# Substitutions in a minibinder against a Thermoprotei ParB/Sulfiredoxin domain-containing protein

Target sequence: MVGGQHGMSVLKFLLEHLGRLKIHSIDLKYLVLKNCIVHCKLLKEHEETFKEKTEFLARIIENDGFLKDLILVDARAFTILDGHHRFKALRKLGYEYILVFFVDYASPYVTVSTWRKDYHVTKEEVLKRALTSKKYPPRTSKHRLVGVTIYPSFISLRELEKGSRYSTIECYDEILL

Starting binder, 78 residues: DIDDIFKDVFKLLRDVYDSNPSDFDPGKDAYYVFKKVLKEYGLNPDDIDFDEIFGDFDFDDWEDFFDDLFEFLQELLR

Modelled complex:
């Protein structure tokens, strides 16, 4: 049984609140692992950030000239699952187009737990907070991909500057794992 | 409060980076900064065996280092 009980709950929530998925070029009957450049206005945050970490990370990213880790985003709701500090750091540096790694949040291969013992974290609650902007405190949700290896991407900041004049989403071929 | 410790760590990392950006080493400087901040909170960093706790840490994954450190501190302060 694929999806499990948790995955079916997330799918039901999405159908009730978001309607059908609008992501083009992503085949949702398989686990979606797709690198895309997405306009920041489409992304939904569910968690606050530490300003101090964001500021420091922005300096490191600028000095490196590239982004090592991608920002993990649900392909249906455009909810940032992991990488809020990286997102804020790129925004602080002035990038309007953000490189993301799309996944299907309903998939059993995406799990969520908590960094904070006093918070109950579920996929439904994450999505609800993203939609209502009632964000968790920083470093609350802990997302992992199970049984899938994502190789580091050393995407240069120059690639982010090449954003599309005519598209708010532009996706690339990817290596499936 | 663990959040305050992490805020102070990143504040000091920023100061260290700004003082000598060309020589900044995220892993090495993060280790030094963390030990210094722990002292300010009255904790003895010499009682912590970071090599044993984190094993063969790869500094290319310095954000994972901070994630592991955060989890360790939560268990220590429980």
């Amino acid at each position: 049984m694929v999806g499990g009980q948790h995955g079916m709950s997330v799918l039901k929530f999405l159908l009730e609140h978001l309607g059908r998925l609008k992501i083009h070029s992503i085949d949702l009957k398989y686990l979606v692992l797709k690198n895309c450049i997405v306009h920041c206005k489409l992304l939904k945050e569910h968690e606050e950030t530490f300003k101090e970490k964001t500021e420091f990370l922005a300096r490191i990213i600028e000095n490196d000239g590239f982004l090592k880790d991608l920002i993990l985003v649900d392909a249906r709701a455009f909810t940032i699952l992991d990488g809020h500090h990286r997102f804020k750091a790129l925004r602080k540096l002035g990038y309007e187009y953000i490189l993301v790694f799309f996944v299907d949040y309903a998939s059993p291969y995406v799990t969520v737990s908590t960094w904070r013992k006093d918070y109950h974290v579920t996929k439904e609650e994450v999505l609800k907070r993203a939609l209502t902007s009632k964000k968790y405190p920083p470093r609350t949700s802990k997302h992992r991909l199970v049984g899938v290896t994502i190789y580091p991407s050393f995407i240069s900041l120059r690639e982010l500057e090449k954003g599309s004049r005519y598209s708010t989403i532009e996706c690339y071929d990817e290596i499936l794992l | 409060d663990i959040d305050d410790i992490f805020k102070d760590v990143f504040k000091l990392l920023r100061d260290v980076y700004d003082s000598n950006p060309s020589d900044f080493d995220p892993g090495k400087d993060a280790y030094y900064v963390f030990k210094k901040v722990l002292k300010e909170y009255g904790l003895n960093p010499d009682d912590i065996d970071f090599d044993e706790i984190f094993g063969d840490f790869d500094f290319d994954d310095w954000e994972d280092f901070f994630d592991d450190l955060f989890e360790f501190l939560q268990e220590l302060l429980r």

The site centred on a helical stretch of the target, where hydrophobic F56, L57 and I60 lay among charged E52, K53, E55 and R59. Target loops added F50, K68, D69, W115, R116 and R139. The binder approached mainly through helices 1 and 4. All structures and effects on binding described here came from prediction and are best read as plausible estimates, since none was measured. Each candidate was compared with the running best, initially the starting binder.

## R14->Q

R14, in binder helix 1, formed a salt bridge with target E55 but lay against the similarly charged R59. Glutamine was predicted to be neutral and was not kept. It only grazed target E55, F56 and R59, so losing an attraction may have been offset by relieving a repulsion.

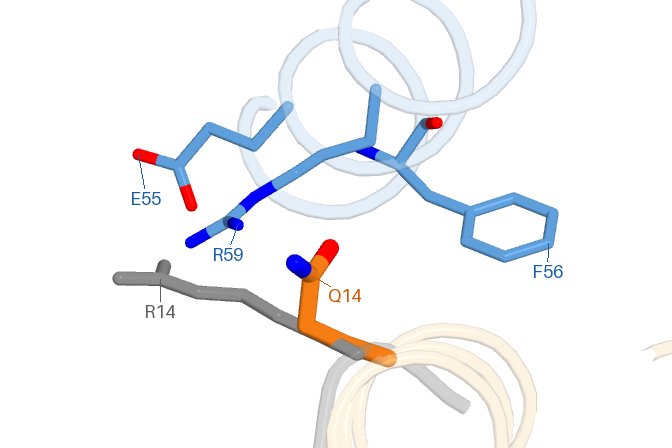
R14->Q beside target E55, F56 and R59, with the old side chain gray, the new one orange and target residues blue. Only one of the repeated predictions is pictured each time, with dashes for its possible hydrogen bonds; the discussion ignores those that don't recur across predictions.

## E63->D

In binder helix 4, E63 paired with target K53 and R86, touched L57 and sat near the acidic D69. Aspartate was expected to leave affinity essentially unchanged, and the running best stood. The shorter side chain preserved both salt bridges, suggesting that charge mattered more than reach.

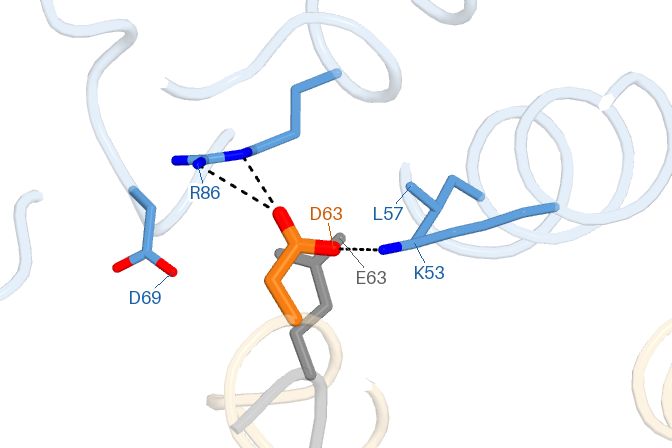
E63->D with target K53, L57, D69 and R86.

## L13->K

Binder L13, in helix 1, rested against target F56. Lysine was predicted to impair binding severely and was dropped. The complex could not be modelled reliably, but a charge plausibly suited this hydrophobic contact poorly.

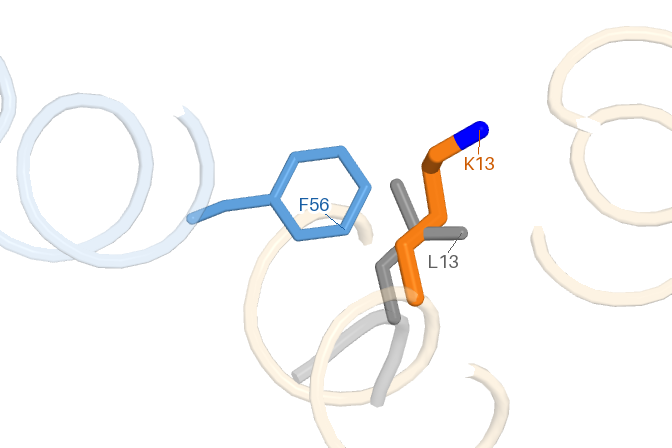
L13->K with target F56.

## F70->R

The ring of F70, in binder helix 4, met target W115 and R139. The arginine candidate scored below the running best in the prediction and was discarded. Its placement was too uncertain to interpret, although exchanging an aromatic ring for a positive charge beside target R139 could well have been unfavourable.

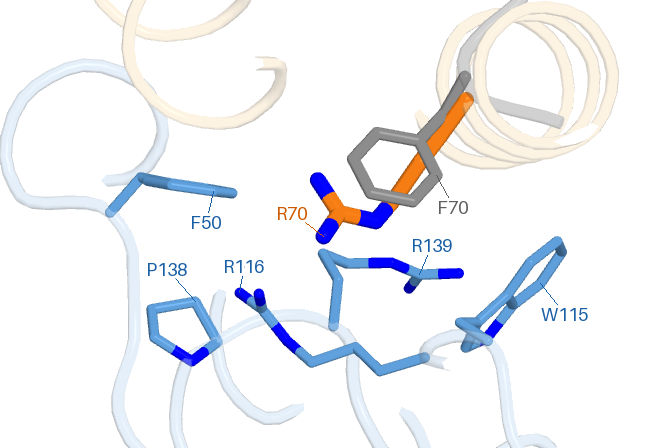
F70->R with target F50, W115, R116, P138 and R139.

## K7->R

K7 of binder helix 1 lay against target F50 and E52. Arginine was expected to enhance affinity, and this candidate became the running best. R7 touched the same residues, its flat guanidinium group perhaps suiting an aromatic and an acidic neighbour better. Elsewhere, binder F6 reached target K53, D67 hydrogen-bonded to the R139 backbone and E75 paired with K117, while F70 left W115, so the benefit may not have been purely local.

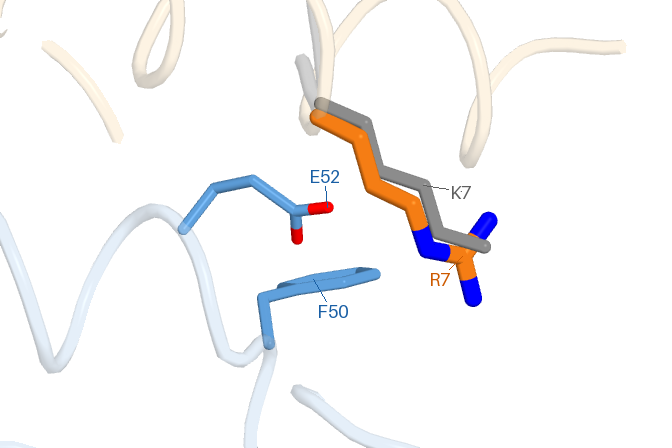
K7->R with target F50 and E52.

## E75->M

Binder E75, in helix 4, now formed a salt bridge with target K117. Methionine brought neither a predicted gain nor a loss, and was set aside. It found no lasting partner; binder F6 also lost target F50 and K53, and E63 its bridge to K53. The pairing with K117 appeared dispensable.

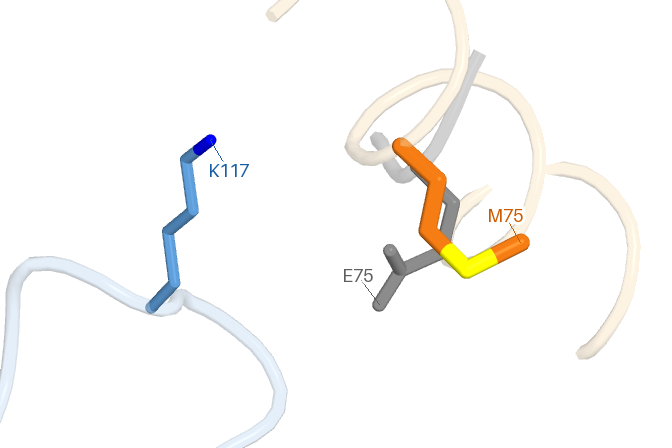
E75->M with target K117.

## D67->I

D67, in binder helix 4, touched target W115 and held R139 through a salt bridge and a backbone hydrogen bond. Isoleucine was predicted to be deleterious and was not retained. It made no persistent contact, and binder F6, F10 and D60 lost interactions with target K53, F56 and K68, respectively. The carboxylate had probably helped anchor the binder to the R139 loop.

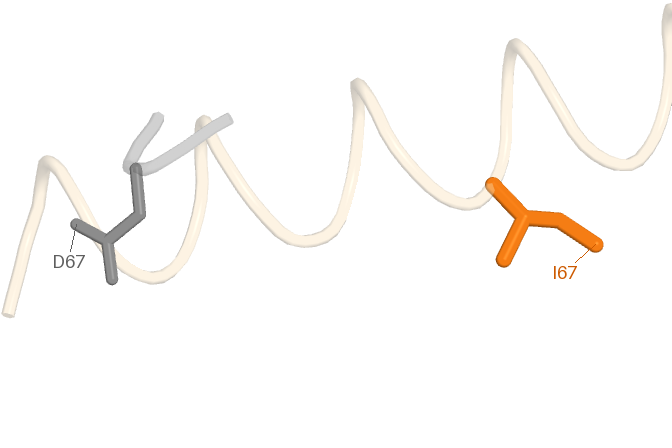
D67->I, with the old binder superimposed on the new pose and no target residue near enough to draw.

## D18->Y

In binder helix 1, D18 lay against target R59 and formed a salt bridge with it. Tyrosine was expected to reduce affinity, leaving the running best unchanged. Y18 still touched R59 and hydrogen-bonded to it, but a neutral partner presumably could not replace the ion pair. Binder F70 regained target W115, while the contacts of F6 with K53 and D67 with the R139 backbone disappeared.

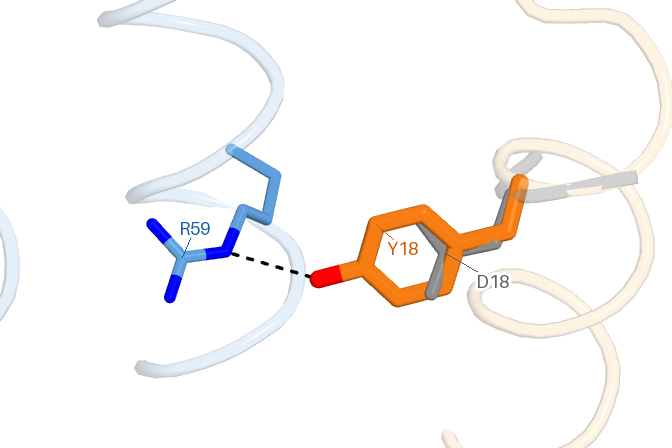
D18->Y with target R59.

## R14->Y

Binder R14 still paired with target E55 while sitting near the positive R59. Tyrosine was predicted to improve binding and joined R7 in the running best. Its ring lay against target E55, F56 and R59, although binder F6 and E63 lost some contacts around F50 and K53. Glutamine had also removed the charge without benefit, so the added aromatic packing was the likelier cause.

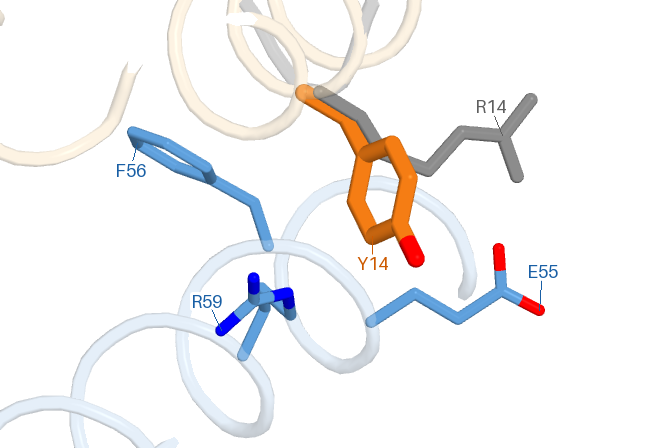
R14->Y with target E55, F56 and R59.

## E63->D

In this background, binder E63 formed a salt bridge with target K53. Aspartate was again predicted to be neutral and was not adopted. D63 kept the bridge but approached target D69, and binder F10 lost contact with target F56. Either acid seemed adequate.

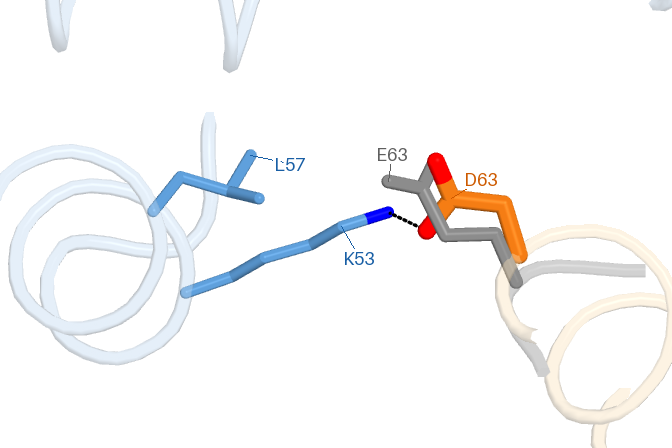
E63->D with target K53 and L57.

## F70->Q

Binder F70 was in contact with target W115 and R139. Glutamine gave a predicted loss and was not carried forward. Q70 touched W115 and hydrogen-bonded to R139, including its backbone. Binder F66 also bonded to that backbone and F6 regained target F50, while F10 left F56. Together with the arginine result, this suggested that polar groups could not make up for the ring.

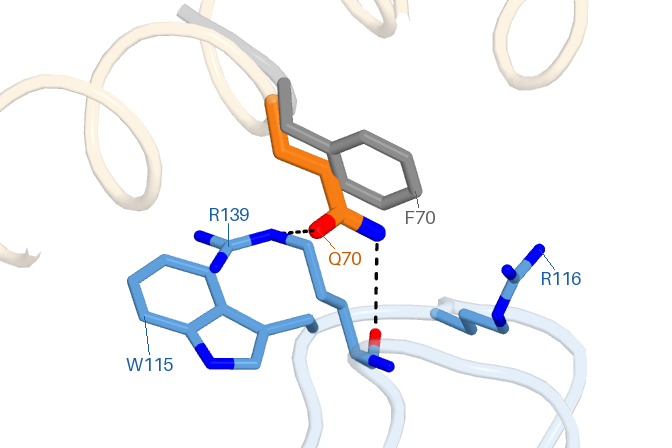
F70->Q with target W115, R116 and R139.

## R7->L

Binder R7 spanned target F50 and E52. With leucine, predicted binding fell far below the running best, so arginine stayed. L7 retained F50 but lost E52, and a new contact between binder W62 and target I60 did not compensate. Both lysine and arginine had reached E52, implying a need for a long, positive side chain.

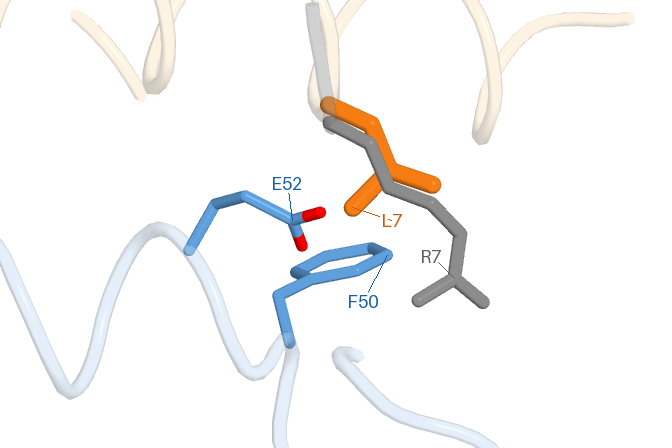
R7->L with target F50 and E52.

## E63->F

The partner of binder E63 remained target K53. Phenylalanine was predicted to impair binding and was rejected. It settled against target L57, and binder F6 and W62 gained contacts with F50 and I60, but the salt bridge was gone. Given the tolerance for aspartate, the missing negative charge was the probable cause.

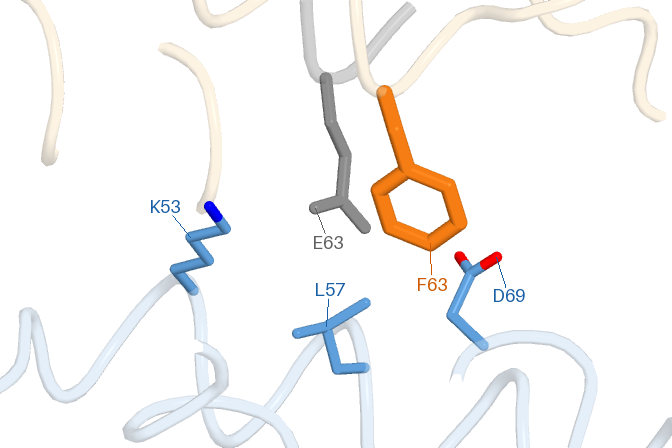
E63->F with target K53, L57 and D69.

## D67->V

Binder D67 touched target W115 and R139, forming a salt bridge with the latter. Valine was expected to reduce affinity and was not kept. V67 met only W115, while binder D61 and E63 came near the acidic target residues D69 and D82. Binder F6 gained target F50, and F10 lost F56. As with isoleucine, a branched hydrophobic residue apparently could not stand in for the charge pair.

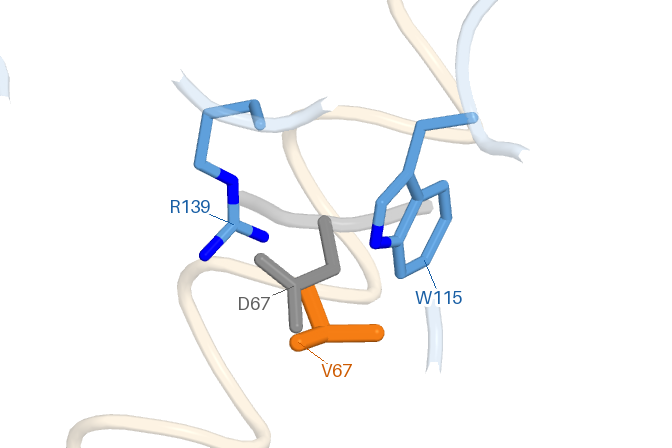
D67->V with target W115 and R139.

## D3->F

Near the start of binder helix 1, D3 touched target F50 and paired with R116. Phenylalanine produced a large predicted loss, and aspartate was retained. The ring contacted both residues, and binder W62 gained target I60, but the salt bridge disappeared. Charge complementarity with R116 seemed more valuable than added bulk.

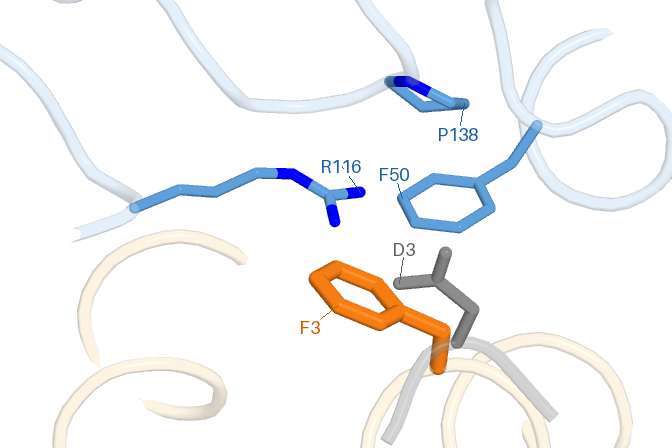
D3->F with target F50, R116 and P138.

## F10->M

F10, in binder helix 1, lay against target E52, K53 and F56. Methionine was predicted to be beneficial and entered the running best. M10 kept E52 and K53 but not F56. Binder F6 regained target F50 and K53, and D61 paired with K68, whereas Y14 left E55 and D67 left W115. The flexible side chain may have let its neighbours settle, though the contacts offered no clear explanation.

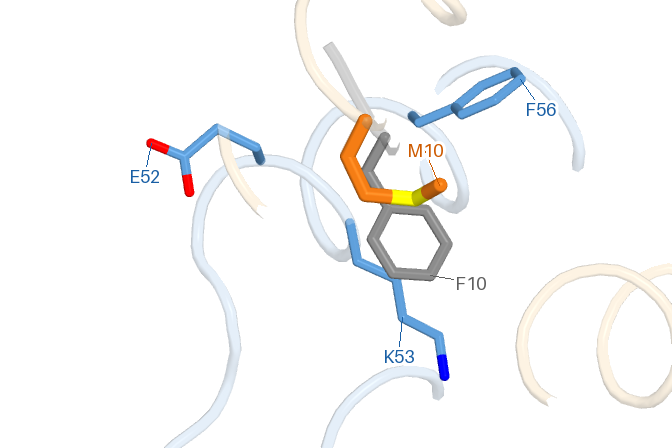
F10->M with target E52, K53 and F56.

## K11->P

Binder K11, within helix 1, touched target E52. Proline was predicted to be strongly deleterious and was discarded. P11 still met E52, and binder M10 and D67 gained contacts with target F56 and R139, but D61 lost its bridge to K68 and F66 left I60. Lacking a backbone amide hydrogen, proline probably disturbed the helix, besides removing a positive charge near E52.

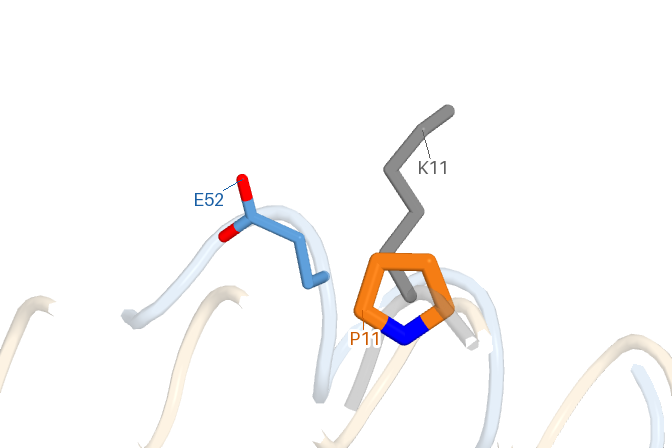
K11->P with target E52.

## K7->R + F10->M + R14->Y

The best design overall combined these helix 1 substitutions. It was predicted to bind far better than the starting binder, with a confidently modelled interface in which R7 also formed a salt bridge with target E52.

Final binder: DIDDIFRDVMKLLYDVYDSNPSDFDPGKDAYYVFKKVLKEYGLNPDDIDFDEIFGDFDFDDWEDFFDDLFEFLQELLR

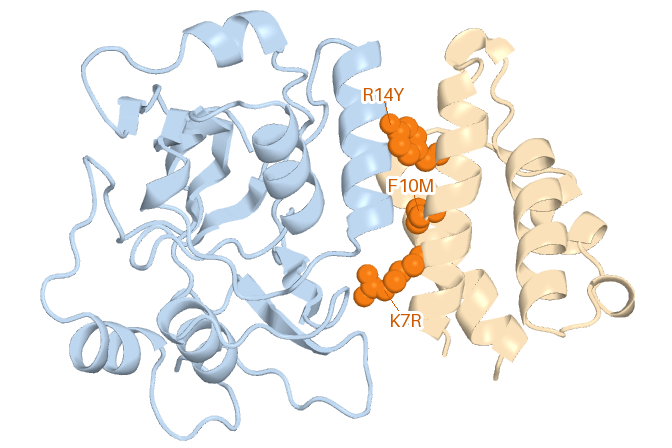
The final complex, with the target pale blue, the binder pale orange and the substituted side chains as orange spheres.

## What the target wanted from a binder

The predictions favoured hydrophobic and aromatic cover over target F56 and I60. Binder L13 and Y14 lay against F56, while Y17, W62 and F66, which were never varied, met both residues. Methionine was preferred to phenylalanine at binder position 10, and phenylalanine to polar residues at 70, beside target F50 and R139.

Around this core, the predictions favoured complementary charges: arginine at binder position 7 for target E52, and acids at 3, 18, 63 and 67 for target R116, R59, K53 and R139, respectively. Either acid served at 63, while the salt bridges from 14 and 75 appeared expendable. The changes to avoid were uncharged replacements at the favoured charged positions, even when they offered new packing, positive charge at 13 or 70, and proline within helix 1.